A Minibinder Against a Bacterial Amphi-Trp Protein

Our target is a bacterial Amphi-Trp domain-containing protein, possibly just one domain of it. The site is a set of strands and adjoining loops, with both hydrophobic and charged side chains.

The target sequence is: MDREIVKRIVDEAREDESNLVVWDKRDTFTVEPKAEVSVEDEYLRVKMEDGKATVYVEYDAIYKLVVEKDRSSRPGTRAGFGATRG

Our helical binder starts as: SEEELENRIIDALTAPVMRLIEAGEDEAALALLRAIGREAPEFAYDVARDTHRALQSGKYRGKYAGSPIKFAVARLMTEFAAQQ

The two are predicted to dock like this:
């Protein structure tokens, strides 16, 4: 995927506080709004799980990006009755 | 509230999908997701999404990274989103 397209979609997802689903040749994963994301010259860098995991993916390997709202991130979701917090 | 009930339903549907995946029953897990897509389409996207996010989290992240089941779940997630 073109870096400028990736940057625009990443910026859109971050501004809207939406999830970003990345489809890469090697793996597929969701970038949450709280994740630290950097659009570097040749790759996307993502820190997930409060910095416990750092993912690097080259733009050439990315073939789809999906911006989506996450019901589980709304107030009361999964933690509304003292359930596990993620 | 209705959202809290829906989240409990989604969690109840996601649990057996995850149990099948953990047992290595990939085809059965996908068949269950497809059945949810037919019988409970209003929850199918969220079940697939929660399954996909679970597979990238904690002890599952390394085990399922790049796995055929993770890609298949993500594909169903996309299909269910298009059906809404």
């Amino acid at each position: 995927m073109d870096r400028e397209i990736v940057k625009r979609i990443v910026d859109e997802a971050r501004e809207d506080e939406s999830n970003l689903v990345v489809w890469d040749k090697r793996d597929t994963f969701t970038v949450e709004p709280k994740a630290e994301v950097s659009v570097e010259d040749e790759y996307l860098r993502v820190k997930m799980e409060d910095g416990k995991a750092t993912v690097y993916v080259e733009y050439d390997a990315i073939y789809k990006l999906v911006v989506e709202k996450d019901r589980s991130s709304r107030p009361g979701t999964r933690a509304g009755f003292g359930a596990t917090r993620g | 509230s209705e959202e809290e009930l829906e989240n409990r339903i989604i969690d109840a549907l996601t649990a057996p999908v995850m149990r099948l995946i953990e047992a290595g029953e990939d085809e059965a897990a996908l068949a269950l997701l497809r059945a949810i897509g037919r019988e409970a389409p209003e929850f199918a996207y969220d079940v697939a999404r929660d399954t996909h996010r679970a597979l990238q989290s904690g002890k599952y992240r390394g085990k399922y990274a790049g796995s055929p089941i993770k890609f298949a779940v993500a594909r169903l997630m996309t299909e269910f989103a298009a059906q809404q």

Every structure and binding outcome here comes from computer prediction, with nothing measured. Each design is built on, and compared with, the best design so far. Residues are the binder's unless I say they are the target's.

1. We begin with R53Y+A65R. R53 forms a salt bridge with target E32, and loop residue A65 grazes target D27. The sequence containing these mutations is predicted to bind more tightly, so we keep both. The pose shifts: Y53 lies against target T30 and hydrogen-bonds to target E32, while R65 rests on target D27. An arginine plausibly suits that acidic neighbor, but either mutation could be responsible.

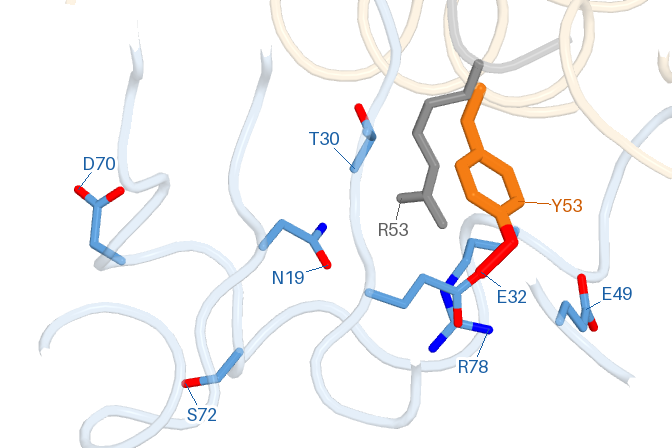
R53Y near target T30 and E32, with the old side chain gray, the new one orange and target residues blue. In every panel, a dashed line is a polar contact in that particular model; the discussion ignores those that don't recur across predictions.

2. In I10L+F71L, I10 in helix 1 touches target R74, and F71 in helix 5 covers target W23, R26, D27 and T28. Introduced together, these mutations severely compromise predicted affinity. No reliable complex emerges. Leucine may fill the F71 site poorly, though I10L clouds that reading.

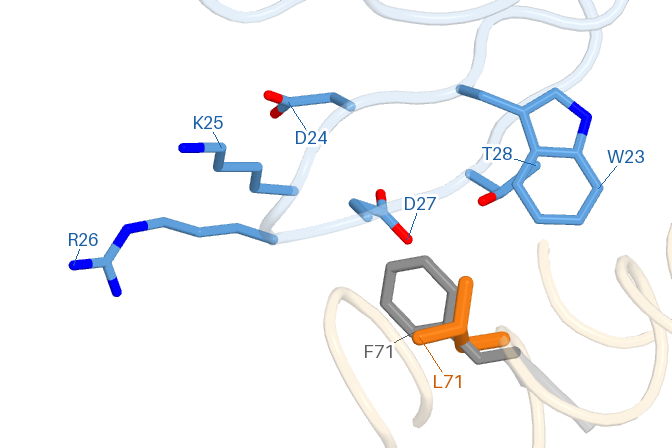
F71L beside target W23 and D24 through T28.

3. F71R alone replaces the same ring, next to target W23 and D27. If it were made, binding would probably be greatly weakened. The binder finds no convincing placement, so in this background arginine apparently cannot replace the aromatic contact.

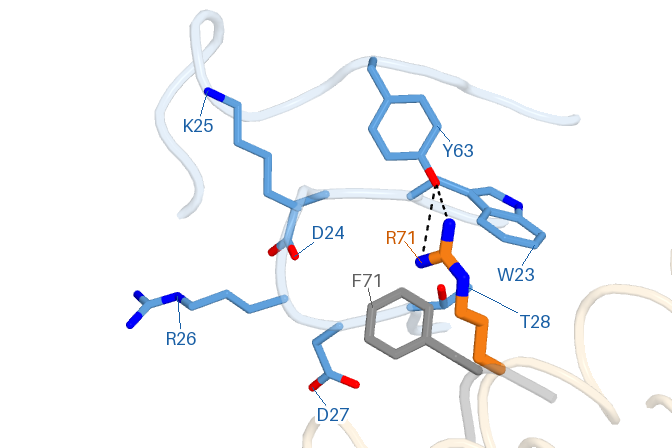
F71R with target W23, D27, T28 and Y63.

4. F71E puts an acid in place of that ring on target W23 and D27. If tested, it should come out far behind the best design so far. The pose is again uncertain, and repulsion from target D24 and D27 may compound the lost packing.

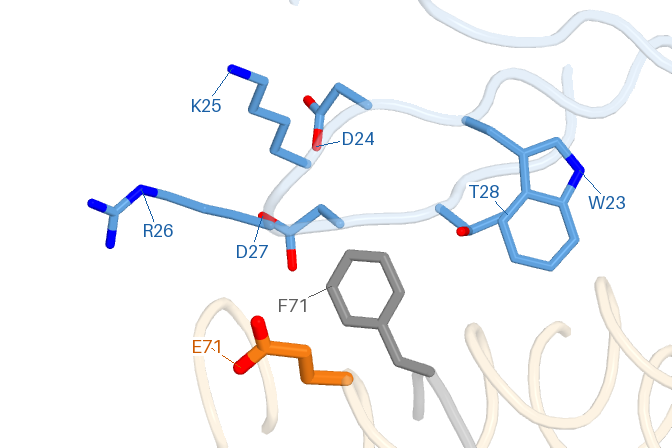
F71E near target W23, D24 and D27.

5. Next is Q56F+R65N. Q56, in helix 3, touches target F29 and hydrogen-bonds to the backbone of target T30, while R65 meets target D27. This sequence is predicted to bind far more loosely, with no dependable pose. Phenylalanine cannot make that hydrogen bond, and asparagine drops a positive charge, so both could cost something.

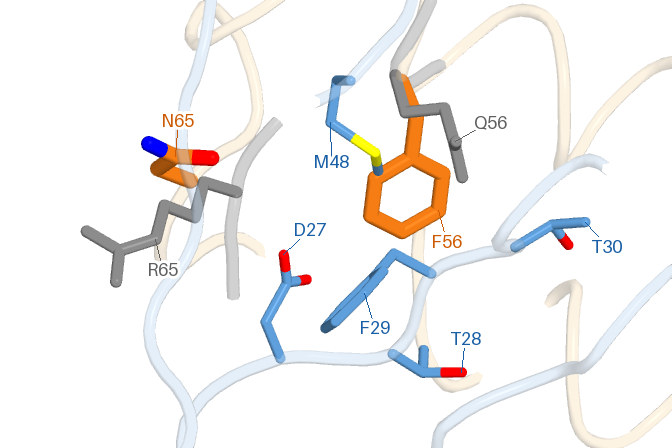
Q56F+R65N laid onto the earlier pose, with target D27, F29 and T30.

6. Now take Y45K+D50S+K70N. Y45 hydrogen-bonds to target E68, D50 pairs with target R74, and K70 engages target D27 and the backbone of target T28. Together they give a badly compromised predicted affinity. No trustworthy arrangement appears, perhaps because an aromatic contact and charge pairing go at once.

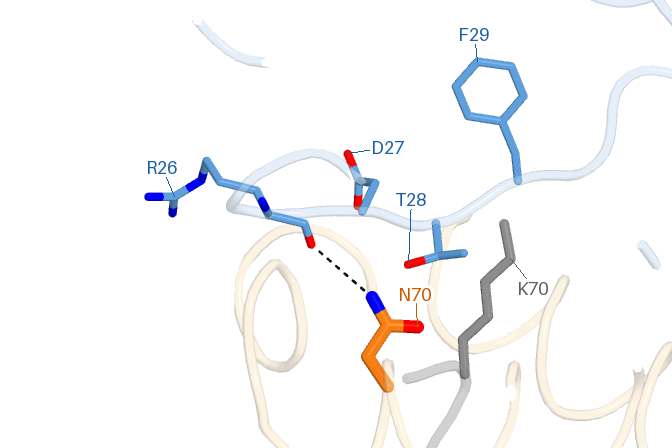
K70N beside target D27 and T28.

7. In N7D+Y53R+F71R, N7 hydrogen-bonds to target R74, Y53 to target E32, and F71 lies across target W23 and R26 through T28. If these mutations were made, binding would probably improve, and we carry them all forward. D7 has no steady partner, and R53 restores its salt bridge with target E32. R71 hydrogen-bonds to target T28 and Y63 and the backbone of target D24 and K25, an environment that seems suited to arginine's donors. Since F71R alone fares so poorly, its value evidently depends on one or both companions.

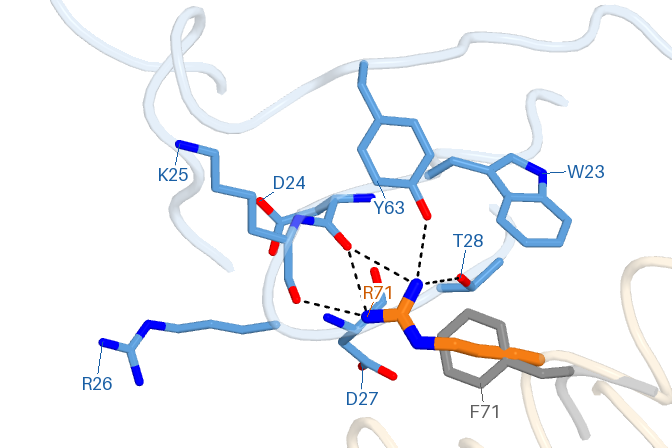
F71R among target D24, K25, T28 and Y63.

8. Y45I+H52L changes helix 3, where Y45 now hydrogen-bonds to target N19, and H52 touches target F29 and hydrogen-bonds to target T30. This pair should finish far behind the best design so far. Its placement is unresolved, possibly because neither aliphatic side chain can hydrogen-bond.

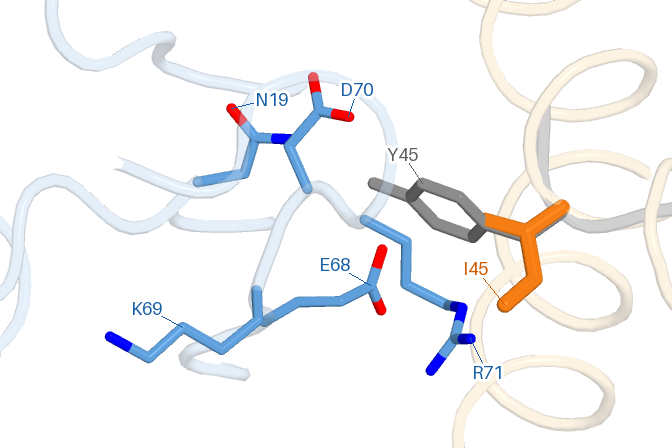
Y45I laid onto the earlier pose, near target N19, D70 and R71.

9. Consider E2R+Y45W+R65N. E2 has no lasting contact, Y45 meets target N19, D70 and R71, and R65 leans on target D27. This sequence is expected to bind more loosely. R2 stays free, W45 switches its hydrogen bond from target N19 to target E68, and N65 still touches target D27. Losing the charge at 65 may matter, but the contacts don't settle it.

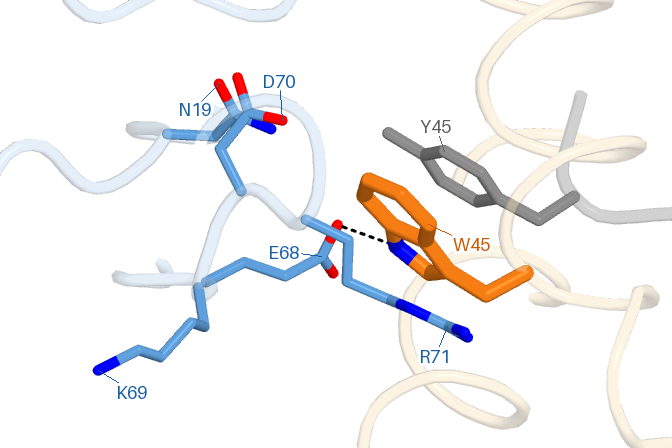
Y45W with target N19, E68, D70 and R71.

10. In G66D+R75H, loop residue G66 makes a backbone hydrogen bond to target D27, and R75 touches target W23 near target K64. Introduced into the binder, these sharply compromise modelled affinity. The pose moves and H75 stays on target W23, but D66 loses the backbone bond and sits close to target D27. Acid facing acid is a likely penalty.

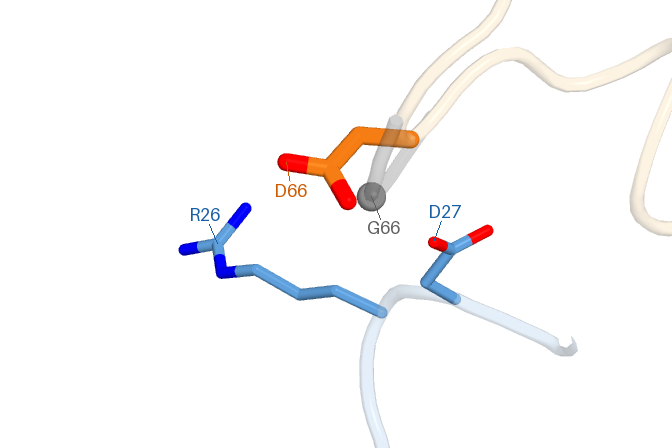
G66D beside target R26 and D27.

11. Next comes R53L+R65A+T78V. R53 pairs with target E32, R65 touches target D27, and T78 hydrogen-bonds to target E68. With these mutations, binding would probably be weakened. L53 lies against target T30, E32 and R78, while A65 and V78 only brush the surface. Giving up polar partners for these acids probably outweighs the new packing.

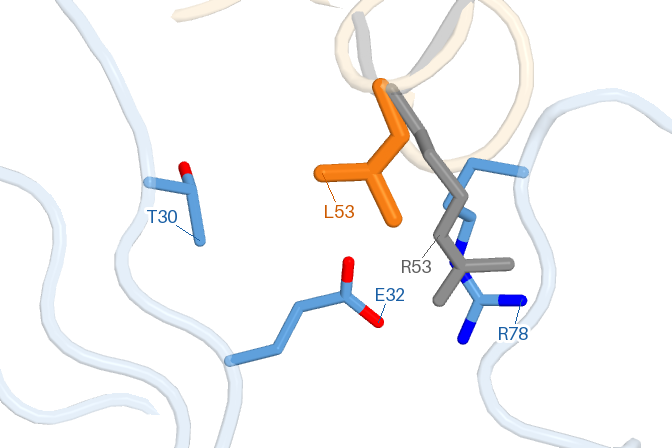
R53L near target T30, E32 and R78, with the old binder laid onto the new pose.

12. In E3P+Y45W+D46N, E3 makes no regular contact, Y45 meets target N19, D70 and R71, and D46 sits near the like-charged target D70. If tested, this should trail the best design so far by a wide margin. No credible pose forms. Design 9 retains one with W45, so suspicion falls on proline disturbing helix 1, or on D46N.

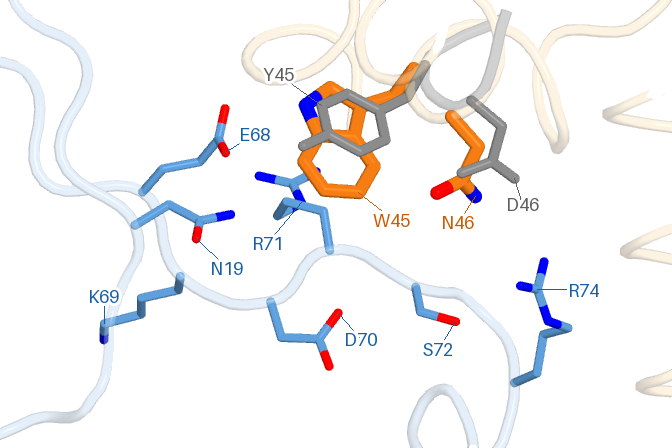
Y45W+D46N near target N19, D70 and R71.

13. E3Y+D46H+M77K changes the unengaged E3, D46 beside target D70, and M77, which rests on target V21. This sequence is predicted to bind much more loosely, without a well-defined complex. A charged lysine may suit that hydrophobic contact poorly, though it isn't tried alone.

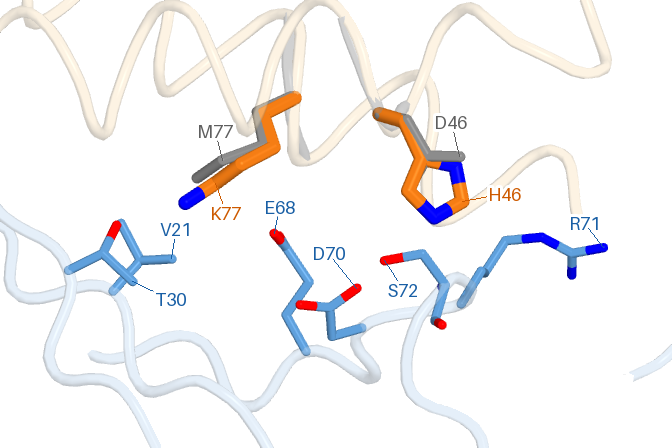
D46H+M77K laid onto the earlier pose, with target V21 and D70.

14. R53V+R75F replaces the partners of target E32 and W23, respectively. Introduced together, they lower the computed affinity. V53 touches target E32 without a salt bridge, and F75 only skims target W23. Both contacts seem weaker, despite the added aromatic ring.

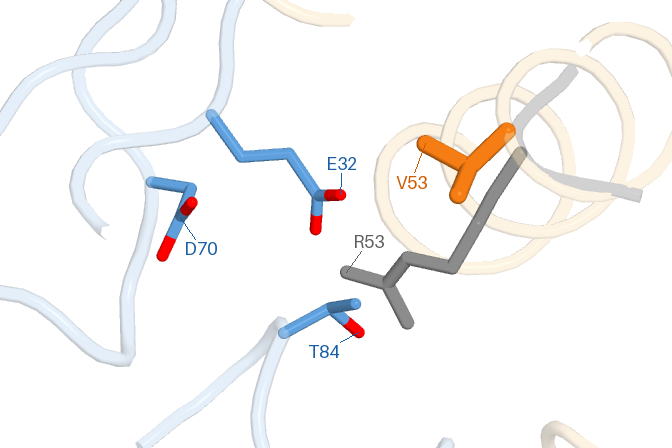
R53V beside target E32.

15. R65K swaps the basic residue lying against target D27. If it were made, binding would probably be about the same, and we keep arginine. K65 holds the same contact, suggesting that either long, positive side chain will serve.

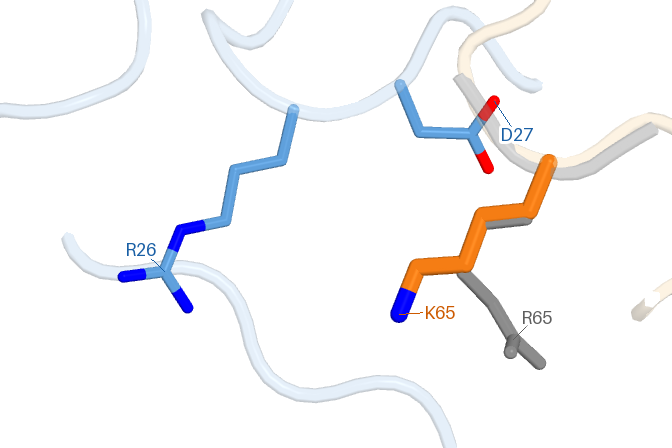
R65K with target R26 and D27.

16. In H52F+M77R, H52 meets target F29 and T30, and M77 meets target V21. This pair should land far behind the best design so far. The docking is unreliable, so we can only infer a cost from losing histidine's hydrogen bond, placing charge against valine, or both.

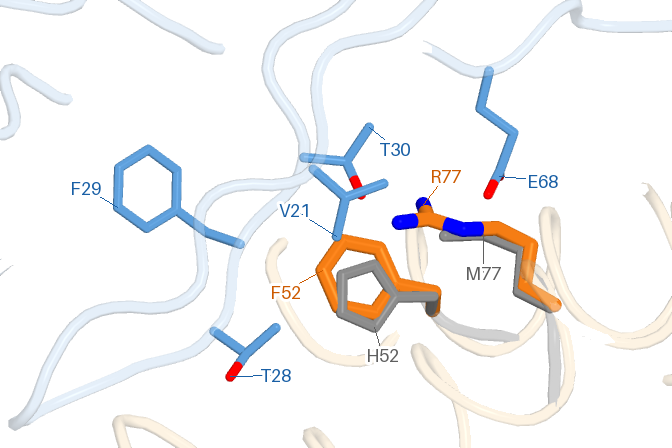
H52F+M77R laid onto the earlier pose, with target V21, F29 and T30.

17. P16A changes a helix 1 proline with no steady target contact. The sequence containing it is predicted to bind more tightly, and we keep it. A16 also stays clear of the target. Elsewhere, I10 reaches target R74 and Q56 reaches target M48, while Y45 lets go of target N19 and R71. The effect looks indirect, perhaps through a more regular helix.

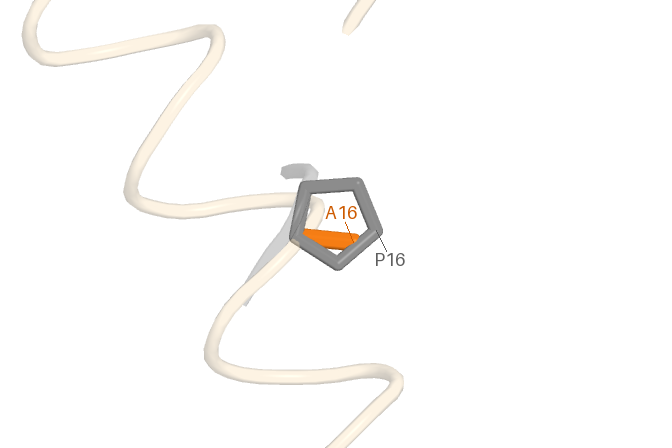
P16A, with no target residue close enough to draw.

Design 17 is the overall best. It carries N7D+P16A+A65R+F71R and is predicted to bind far better than the start, with a confidently modelled interface.

Its sequence is: SEEELEDRIIDALTAAVMRLIEAGEDEAALALLRAIGREAPEFAYDVARDTHRALQSGKYRGKYRGSPIKRAVARLMTEFAAQQ

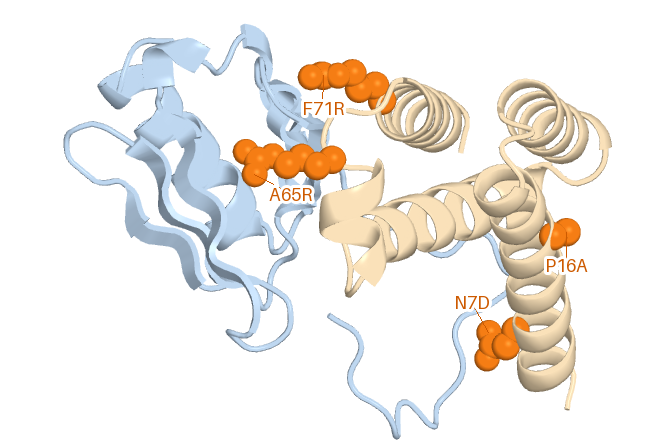
The final complex, with the target pale blue, the binder pale orange and the changed side chains as orange spheres.

So what does this target want? The predictions favor positive side chains facing its acids: R49 for target D70, R53 for target E32, R61 for target E49, and K70 with arginine or lysine at 65 for target D27. Tyrosine also serves at 53 in an earlier background. In return, D7 pairs with target R74.

They also favor hydrogen bonding along the target's strand at T28 and T30, from H52, Q56 and K70, and from T78 to target E68. Y45 supplies an aromatic contact with target E68 and D70, M77 a hydrophobic one with target V21, and A74 and R75 cover target W23. Position 71 needs phenylalanine or, in the right company, arginine reaching the target's backbone at D24 and K25. Away from the interface, alanine is preferred to proline at 16.

The predictions argue against acids at 66 or 71, purely hydrophobic replacements at 52, 53 or 56, and positive charge at 77. Most of those warnings come from combined mutations, so treat them as provisional, and judge each mutation in the background where it will be used.